# Meeting a basic patch: a binder for a DUF5069 domain

## The site and the starting binder

The most distinctive residue of this site is an arginine that projects from a helix of the target, with a lysine one turn further along and two more arginines on a nearby loop. Together they make a strongly basic patch. Beside it lies a greasier surface of proline, leucine, tyrosine and valine.

The target is a DUF5069 domain-containing protein from Nitrospiraceae.

Target sequence: MKEDLDKVKQQARDLRDDKEAPRRPREKLAGYALAARALDKCRATLVGWQGEYLSNCPLDQRWLKFAEIDYQEFRAFVATGATDDEVANWIGQHARKRPQSEIDAWNKKEGAVQLS

The binder is a small helical protein of 93 residues.

Starting binder sequence: SAEGLSREERREIARRMYRAFKKYLRALRAGKSREELLREFEKLVRIEPSFKEIARILKELGYPKDQEDLFDDWIEIYFGLSEEEVRRLKEEV

The helix arginine is R37, its neighbour is K41, and the loop arginines are R24 and R26. The binder meets them mostly with helix 4, where D66, D69, D73 and E76 supply negative charge. Helix 3 and the loop after it bring I54, L61 and Y63 to the greasier part.

Everything said here about structure and binding is presumably a sensible guess from a structure prediction model; none of it has been measured.

## Helix 4 against the basic patch

Applied to the best design so far, which is still the starting binder, K to F at position 65 together with D to Y at position 73 is predicted to disfavor binding strongly. K65 pairs with the target's D18 and lies against E52 and Y53; D73 pairs with R24 and R26. The model settles on no clear placement for either new ring. A likely reason is charge: neither phenylalanine nor tyrosine can replace these salt bridges. The starting binder is kept.

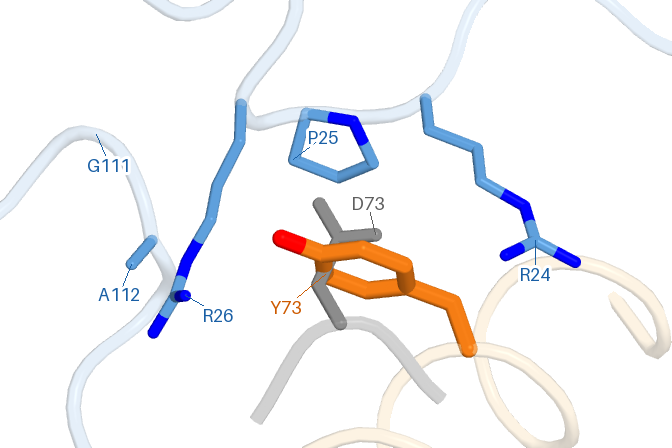
D to Y at position 73, with the old side chain in gray, the new one in orange and target residues including R24, P25 and R26 in blue. Only one of the repeated predictions is pictured each time, with dashes for its possible hydrogen bonds; only those that persist from model to model count as bonds in the text.

Once L to I at position 70 and E to H at position 76 are in the sequence, predicted affinity is much lower. L70 shifts from the target's P25 to its L59, while H76 keeps only a loose touch on R24 and R26, where E76 forms salt bridges. D73 also loses its hydrogen bond to the backbone of R26. Histidine is a poor stand-in for a full negative charge, which may explain part of the drop. Neither mutation is kept.

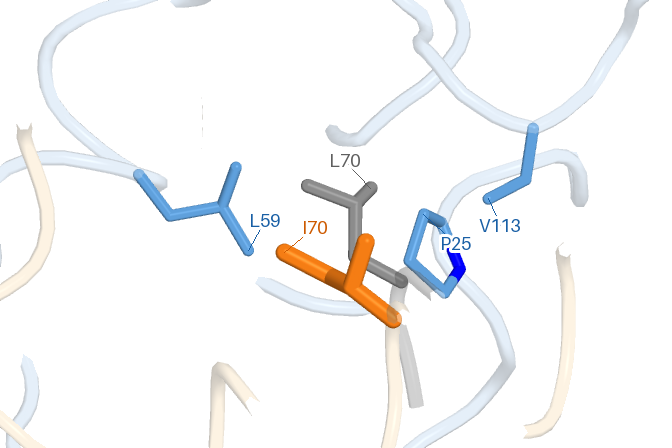
L to I at position 70, drawn with the target's P25, L59 and V113.

Under the variant with L to I at position 61 and D to Y at position 69, interaction with the target is predicted to be strongly disfavoured. L61 rests on the target's P58 and L59, and D69 pairs with R37 while touching P25. Neither replacement finds a dependable position. Tyrosine has no negative charge to offer R37, a plausible part of the problem, though the two mutations cannot be separated. The best design so far stands.

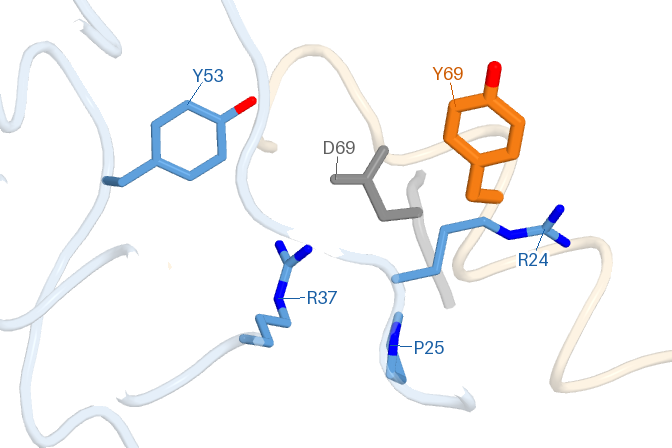
D to Y at position 69, drawn with the target's R24, P25, R37 and Y53.

In this model, D to Q at position 69 with L to M at position 70 appears to leave the binder much worse at binding the target. Glutamine is close to aspartate in character but uncharged, so it cannot form the salt bridge to the target's R37. That loss may matter here. L70 normally sits against P25, and the placement of M70, like that of Q69, is uncertain. The variant is set aside.

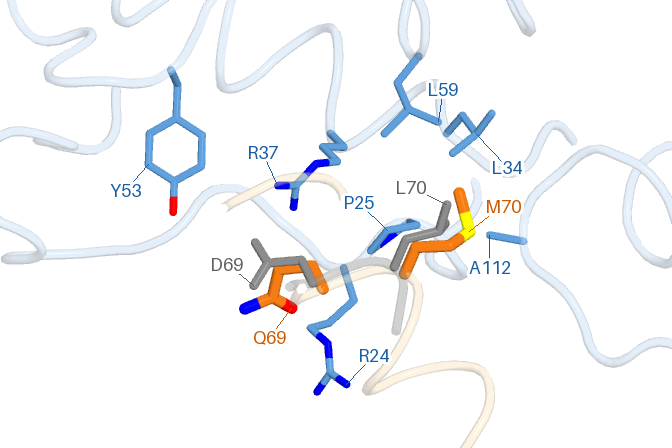
D to Q at position 69 and L to M at position 70, drawn with target residues including P25, R37, Y53 and L59.

Here D to Y at position 66 and D to E at position 72 are examined. Binding to the target is predicted to be greatly diminished by them. D66 bridges to both R37 and K41 of the target and lies against L59, whereas D72 has only a glancing contact with R24. Since position 72 keeps its charge, the lost acid at 66 is the likelier cause, but the model places neither new side chain clearly. The starting binder remains the reference.

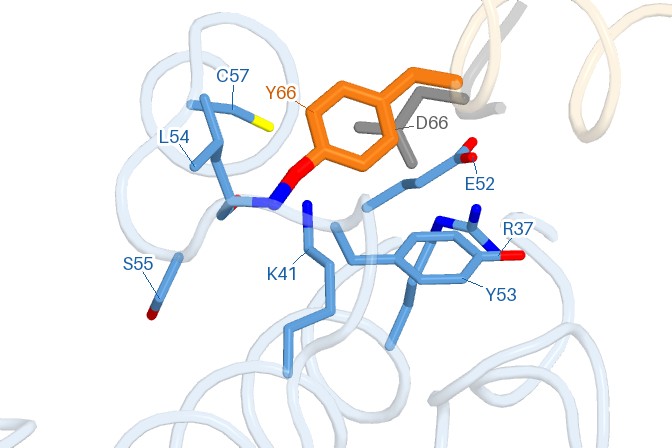
D to Y at position 66, drawn with target residues including R37, K41, Y53 and C57.

With K to F at position 65 and E to R at position 76 in place, binding to the target is predicted to be far weaker than for the best design so far. K65 gives up its partner, the target's D18. At 76, an acid that pairs with R24 and R26 becomes another arginine, so attraction probably turns to repulsion. Neither new side chain has a trustworthy position, and neither is carried forward.

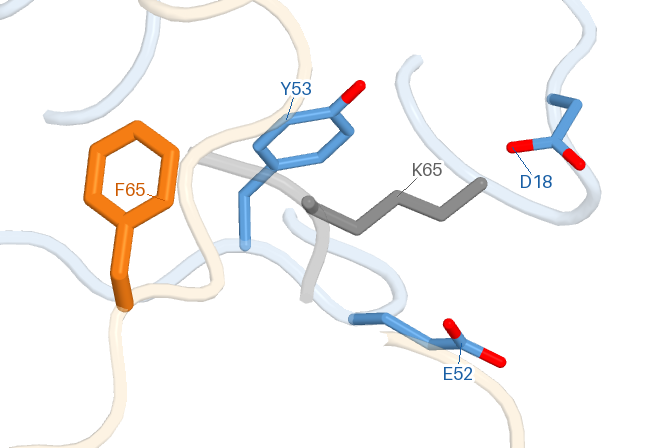
K to F at position 65, laid onto the earlier design's pose beside the target's D18, E52 and Y53.

Applied to the best design so far, D to I at position 69 with D to Y at position 73 is predicted to disfavor binding by a large margin. Two acids leave at once: D69, the partner of the target's R37, and D73, the partner of R24 and R26. The patch is probably left with too little opposing charge. The poses of both new residues are unsettled, and the starting binder is retained.

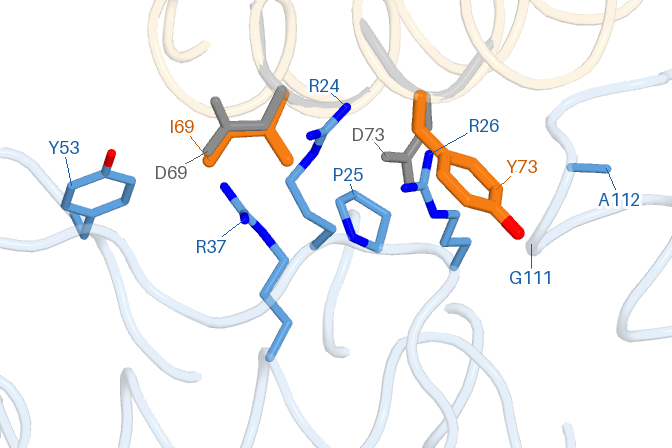
D to I at position 69 and D to Y at position 73, laid onto the earlier design's pose beside target residues including R24, R26, R37 and Y53.

## Helix 3 and the loop beside it

Once Y to S at position 63 and D to E at position 66 are in the sequence, predicted affinity is lower, plainly but not drastically. Y63 rests on the target's L54; the side chain of S63 instead hydrogen-bonds to the backbone of E52. E66 keeps both salt bridges, to R37 and K41, but lies against K41 and Y53 rather than L59. The small, polar serine probably cannot replace the contact made by the tyrosine ring. This variant is not kept.

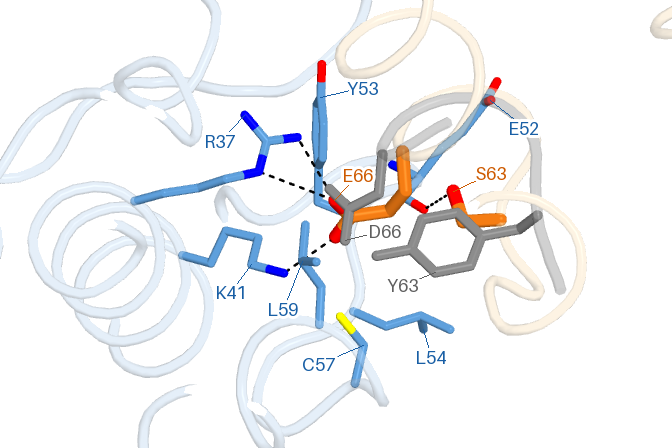
Y to S at position 63 and D to E at position 66, drawn with target residues including R37, K41, L54 and L59.

Under the variant with E to M at position 53 and E to I at position 60, interaction with the target is predicted to be disfavoured. E53 lies against the target's Q114, and M53 hardly reaches it. E60 pairs with R62, while I60 only grazes P58. Losing the charge that faces R62 is a reasonable suspect, but the two mutations arrive together. The best design so far is unchanged.

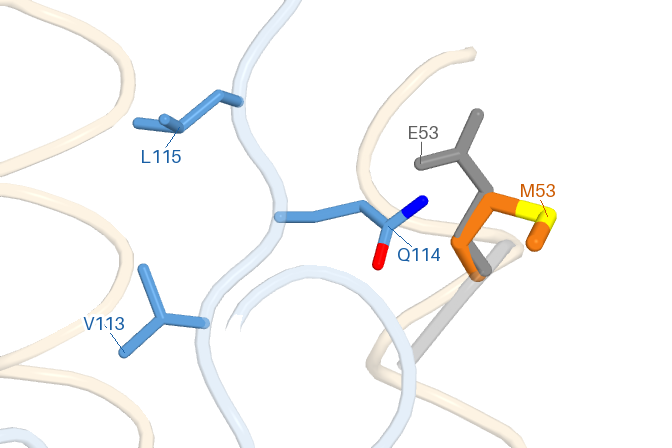
E to M at position 53, drawn with the target's V113, Q114 and L115.

In this model, R to N at position 56 with L to M at position 70 appears to leave the binder no better or worse at binding the target. Residue 56 makes no lasting contact with the target in either version. M70 keeps L70's contact with P25 and adds one with L59, as might be expected of another flexible, greasy side chain. With no predicted gain, the starting binder stays in place.

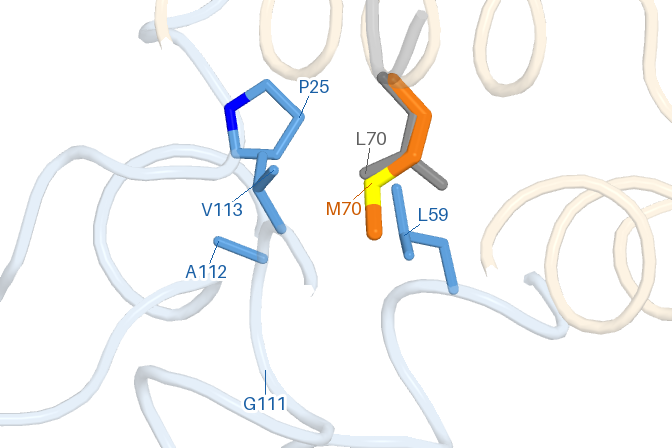
L to M at position 70, drawn with target residues including P25, L59 and V113.

## Away from the contact surface

Here E to R at position 8, on helix 1, and S to A at position 50, on helix 3, are examined. Binding to the target is predicted to be enhanced by them. Neither position holds a steady contact with the target before or after, so the contacts do not explain the gain, nor do they show which mutation matters. Both are carried forward, and this variant becomes the best design so far.

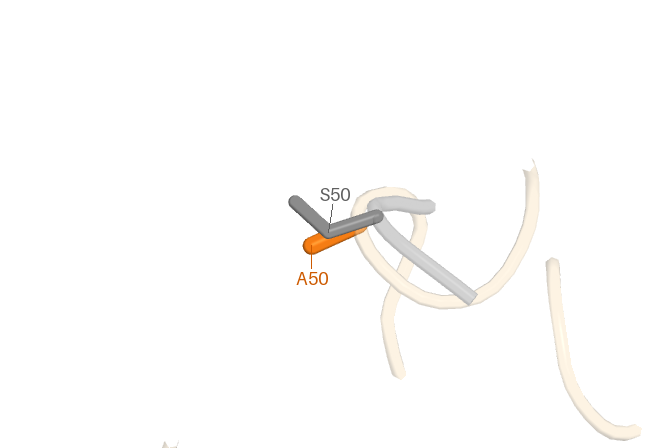
S to A at position 50, with no target residue close enough to be drawn.

## Helices 3 and 4 together

With D to I at position 66 and L to T at position 70 in place, binding to the target is predicted to be far weaker than for the best design so far. D66 pairs with the target's R37 and K41, and L70 rests on P25. Isoleucine brings no charge and threonine is smaller and more polar than leucine, so both exchanges plausibly hurt. The model gives neither a reliable pose. The two are dropped.

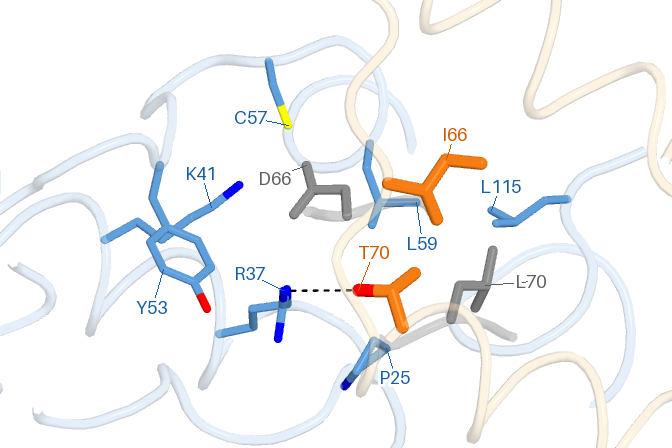
D to I at position 66 and L to T at position 70, drawn with target residues including P25, R37, K41 and L59.

Applied to the best design so far, E to K at position 53 with D to E at position 66 is predicted to favor binding. K53 only brushes the target's S116. E66 holds the same partners as D66: R37, K41 and L59. Nearby, I54 gains L115 and D69 gains Y53, while I57 loses R62. The binder's R56 also no longer crowds R62, and easing that like-charge clash may help. Both mutations are kept, giving a new best design so far.

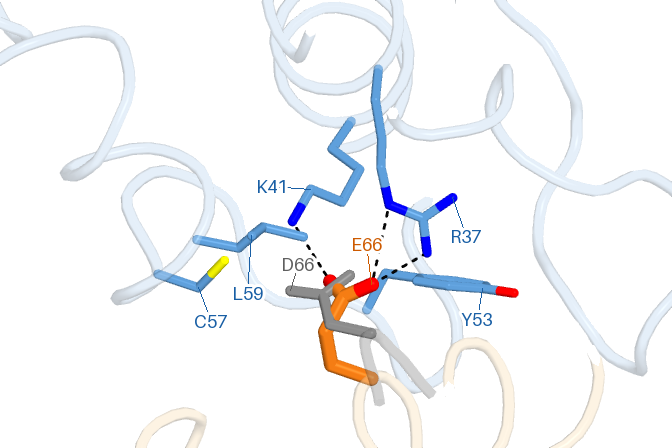
D to E at position 66, drawn with target residues including R37, K41, Y53 and L59.

Once P to K at position 64 and D to E at position 73 are in the sequence, predicted affinity is lower. Yet E73 gains contacts: a salt bridge to the target's R26, a hydrogen bond to that residue's backbone, and contact with P25 and V113. D73 touches its surroundings only lightly in this design. K64 meets nothing on the target, and Y63 loses C57. The contacts do not account for the result, and the variant is not adopted.

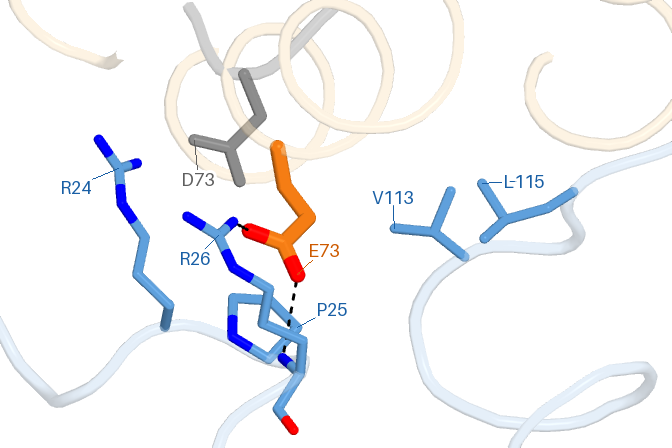
D to E at position 73, drawn with the target's R24, P25, R26, V113 and L115.

Under the variant with I to S at position 54 and I to L at position 77, interaction with the target is predicted to be unaffected. I54 gives up its contact with the target's L115, but the side chain of S54 hydrogen-bonds to the backbone of Q114. L77 keeps L115 and adds R26. The losses and gains may simply balance. The best design so far is left as it is.

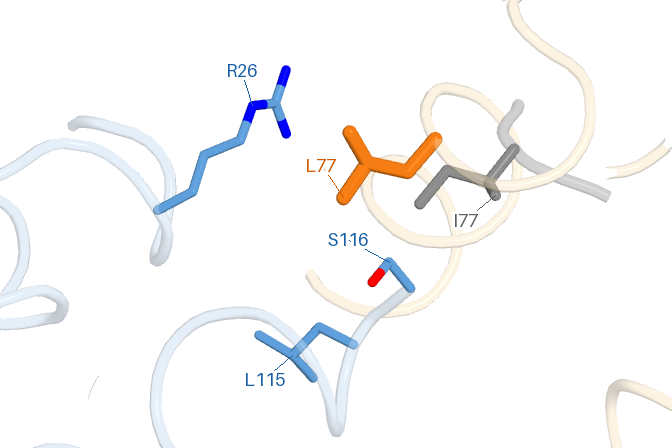
I to L at position 77, drawn with the target's R26, L115 and S116.

## The turns around helix 4

In this model, G to K at position 62 with L to F at position 81 appears to leave the binder much worse at binding the target. Both positions lie in loops, and neither touches the target steadily before or after. I54 loses L115, but I57 and D69 gain contacts, so the interface gives no clear explanation. Glycine permits backbone shapes that lysine does not, so a strained loop is possible. Neither mutation is carried forward.

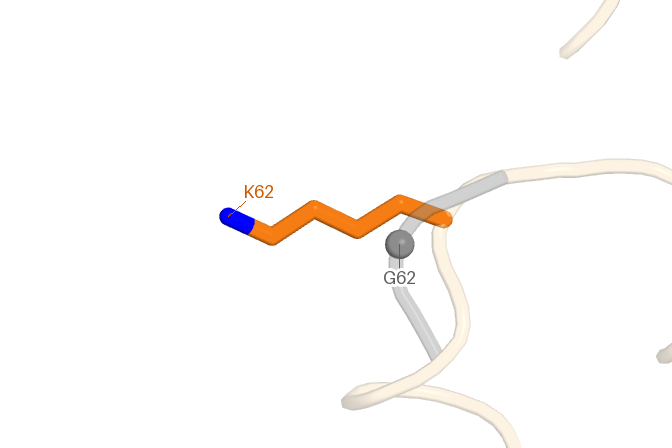
G to K at position 62, with no target residue close enough to be drawn.

## The final design

The overall best is the variant that added E to K at position 53 and D to E at position 66 to the earlier E to R at position 8 and S to A at position 50. It is predicted to bind far better than the starting binder.

Final binder sequence: SAEGLSRRERREIARRMYRAFKKYLRALRAGKSREELLREFEKLVRIEPAFKKIARILKELGYPKEQEDLFDDWIEIYFGLSEEEVRRLKEEV

In its modelled interface, E66 pairs with the target's R37 and K41, D69 with R37, and E76 and E83 with R24. K65 pairs with D18, and R29 with E52. I54, I57, L61, L70 and I77 cover the greasy surface, and Y63 rests on L54 and C57.

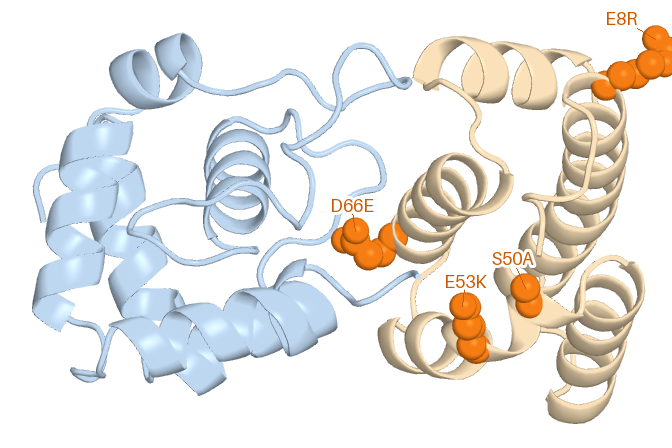
The whole final complex, with the target in pale blue, the binder in pale orange and the side chains that differ from the start as orange spheres.

## What this target wants from a binder

The predictions favor negative charge facing the basic patch. Positions 66, 69 and 76 carry most of it. At 66 glutamate serves as well as aspartate at holding R37 and K41, while tyrosine and isoleucine appear only in much weaker variants. At 69, aspartate is the safe choice: tyrosine, glutamine and isoleucine all accompany large losses. At 76, keep glutamate and avoid histidine or arginine. Aspartate also looks preferable at 73, though its contacts in the final design are slight. Each of these mutations came with a partner, so the pattern is firmer than any single case.

Position 65 wants the opposite charge, a lysine for the target's D18; phenylalanine there goes with a large loss both times.

The greasy surface favors leucine at 61 and leucine or methionine at 70. Methionine is neutral in one pairing, so its poor showing beside D to Q at position 69 may owe more to the lost charge. Tyrosine is favored at 63 over serine. Positions 54 and 77 look more forgiving, since serine and leucine there, tried together, change nothing.

Finally, contacts are not the whole story. The predicted gain from positions 8 and 50 and the large loss with changes at 62 and 81 both arise away from steady target contacts. The predictions favor keeping the glycine at 62 and the leucine at 81, and treating the reasons as open.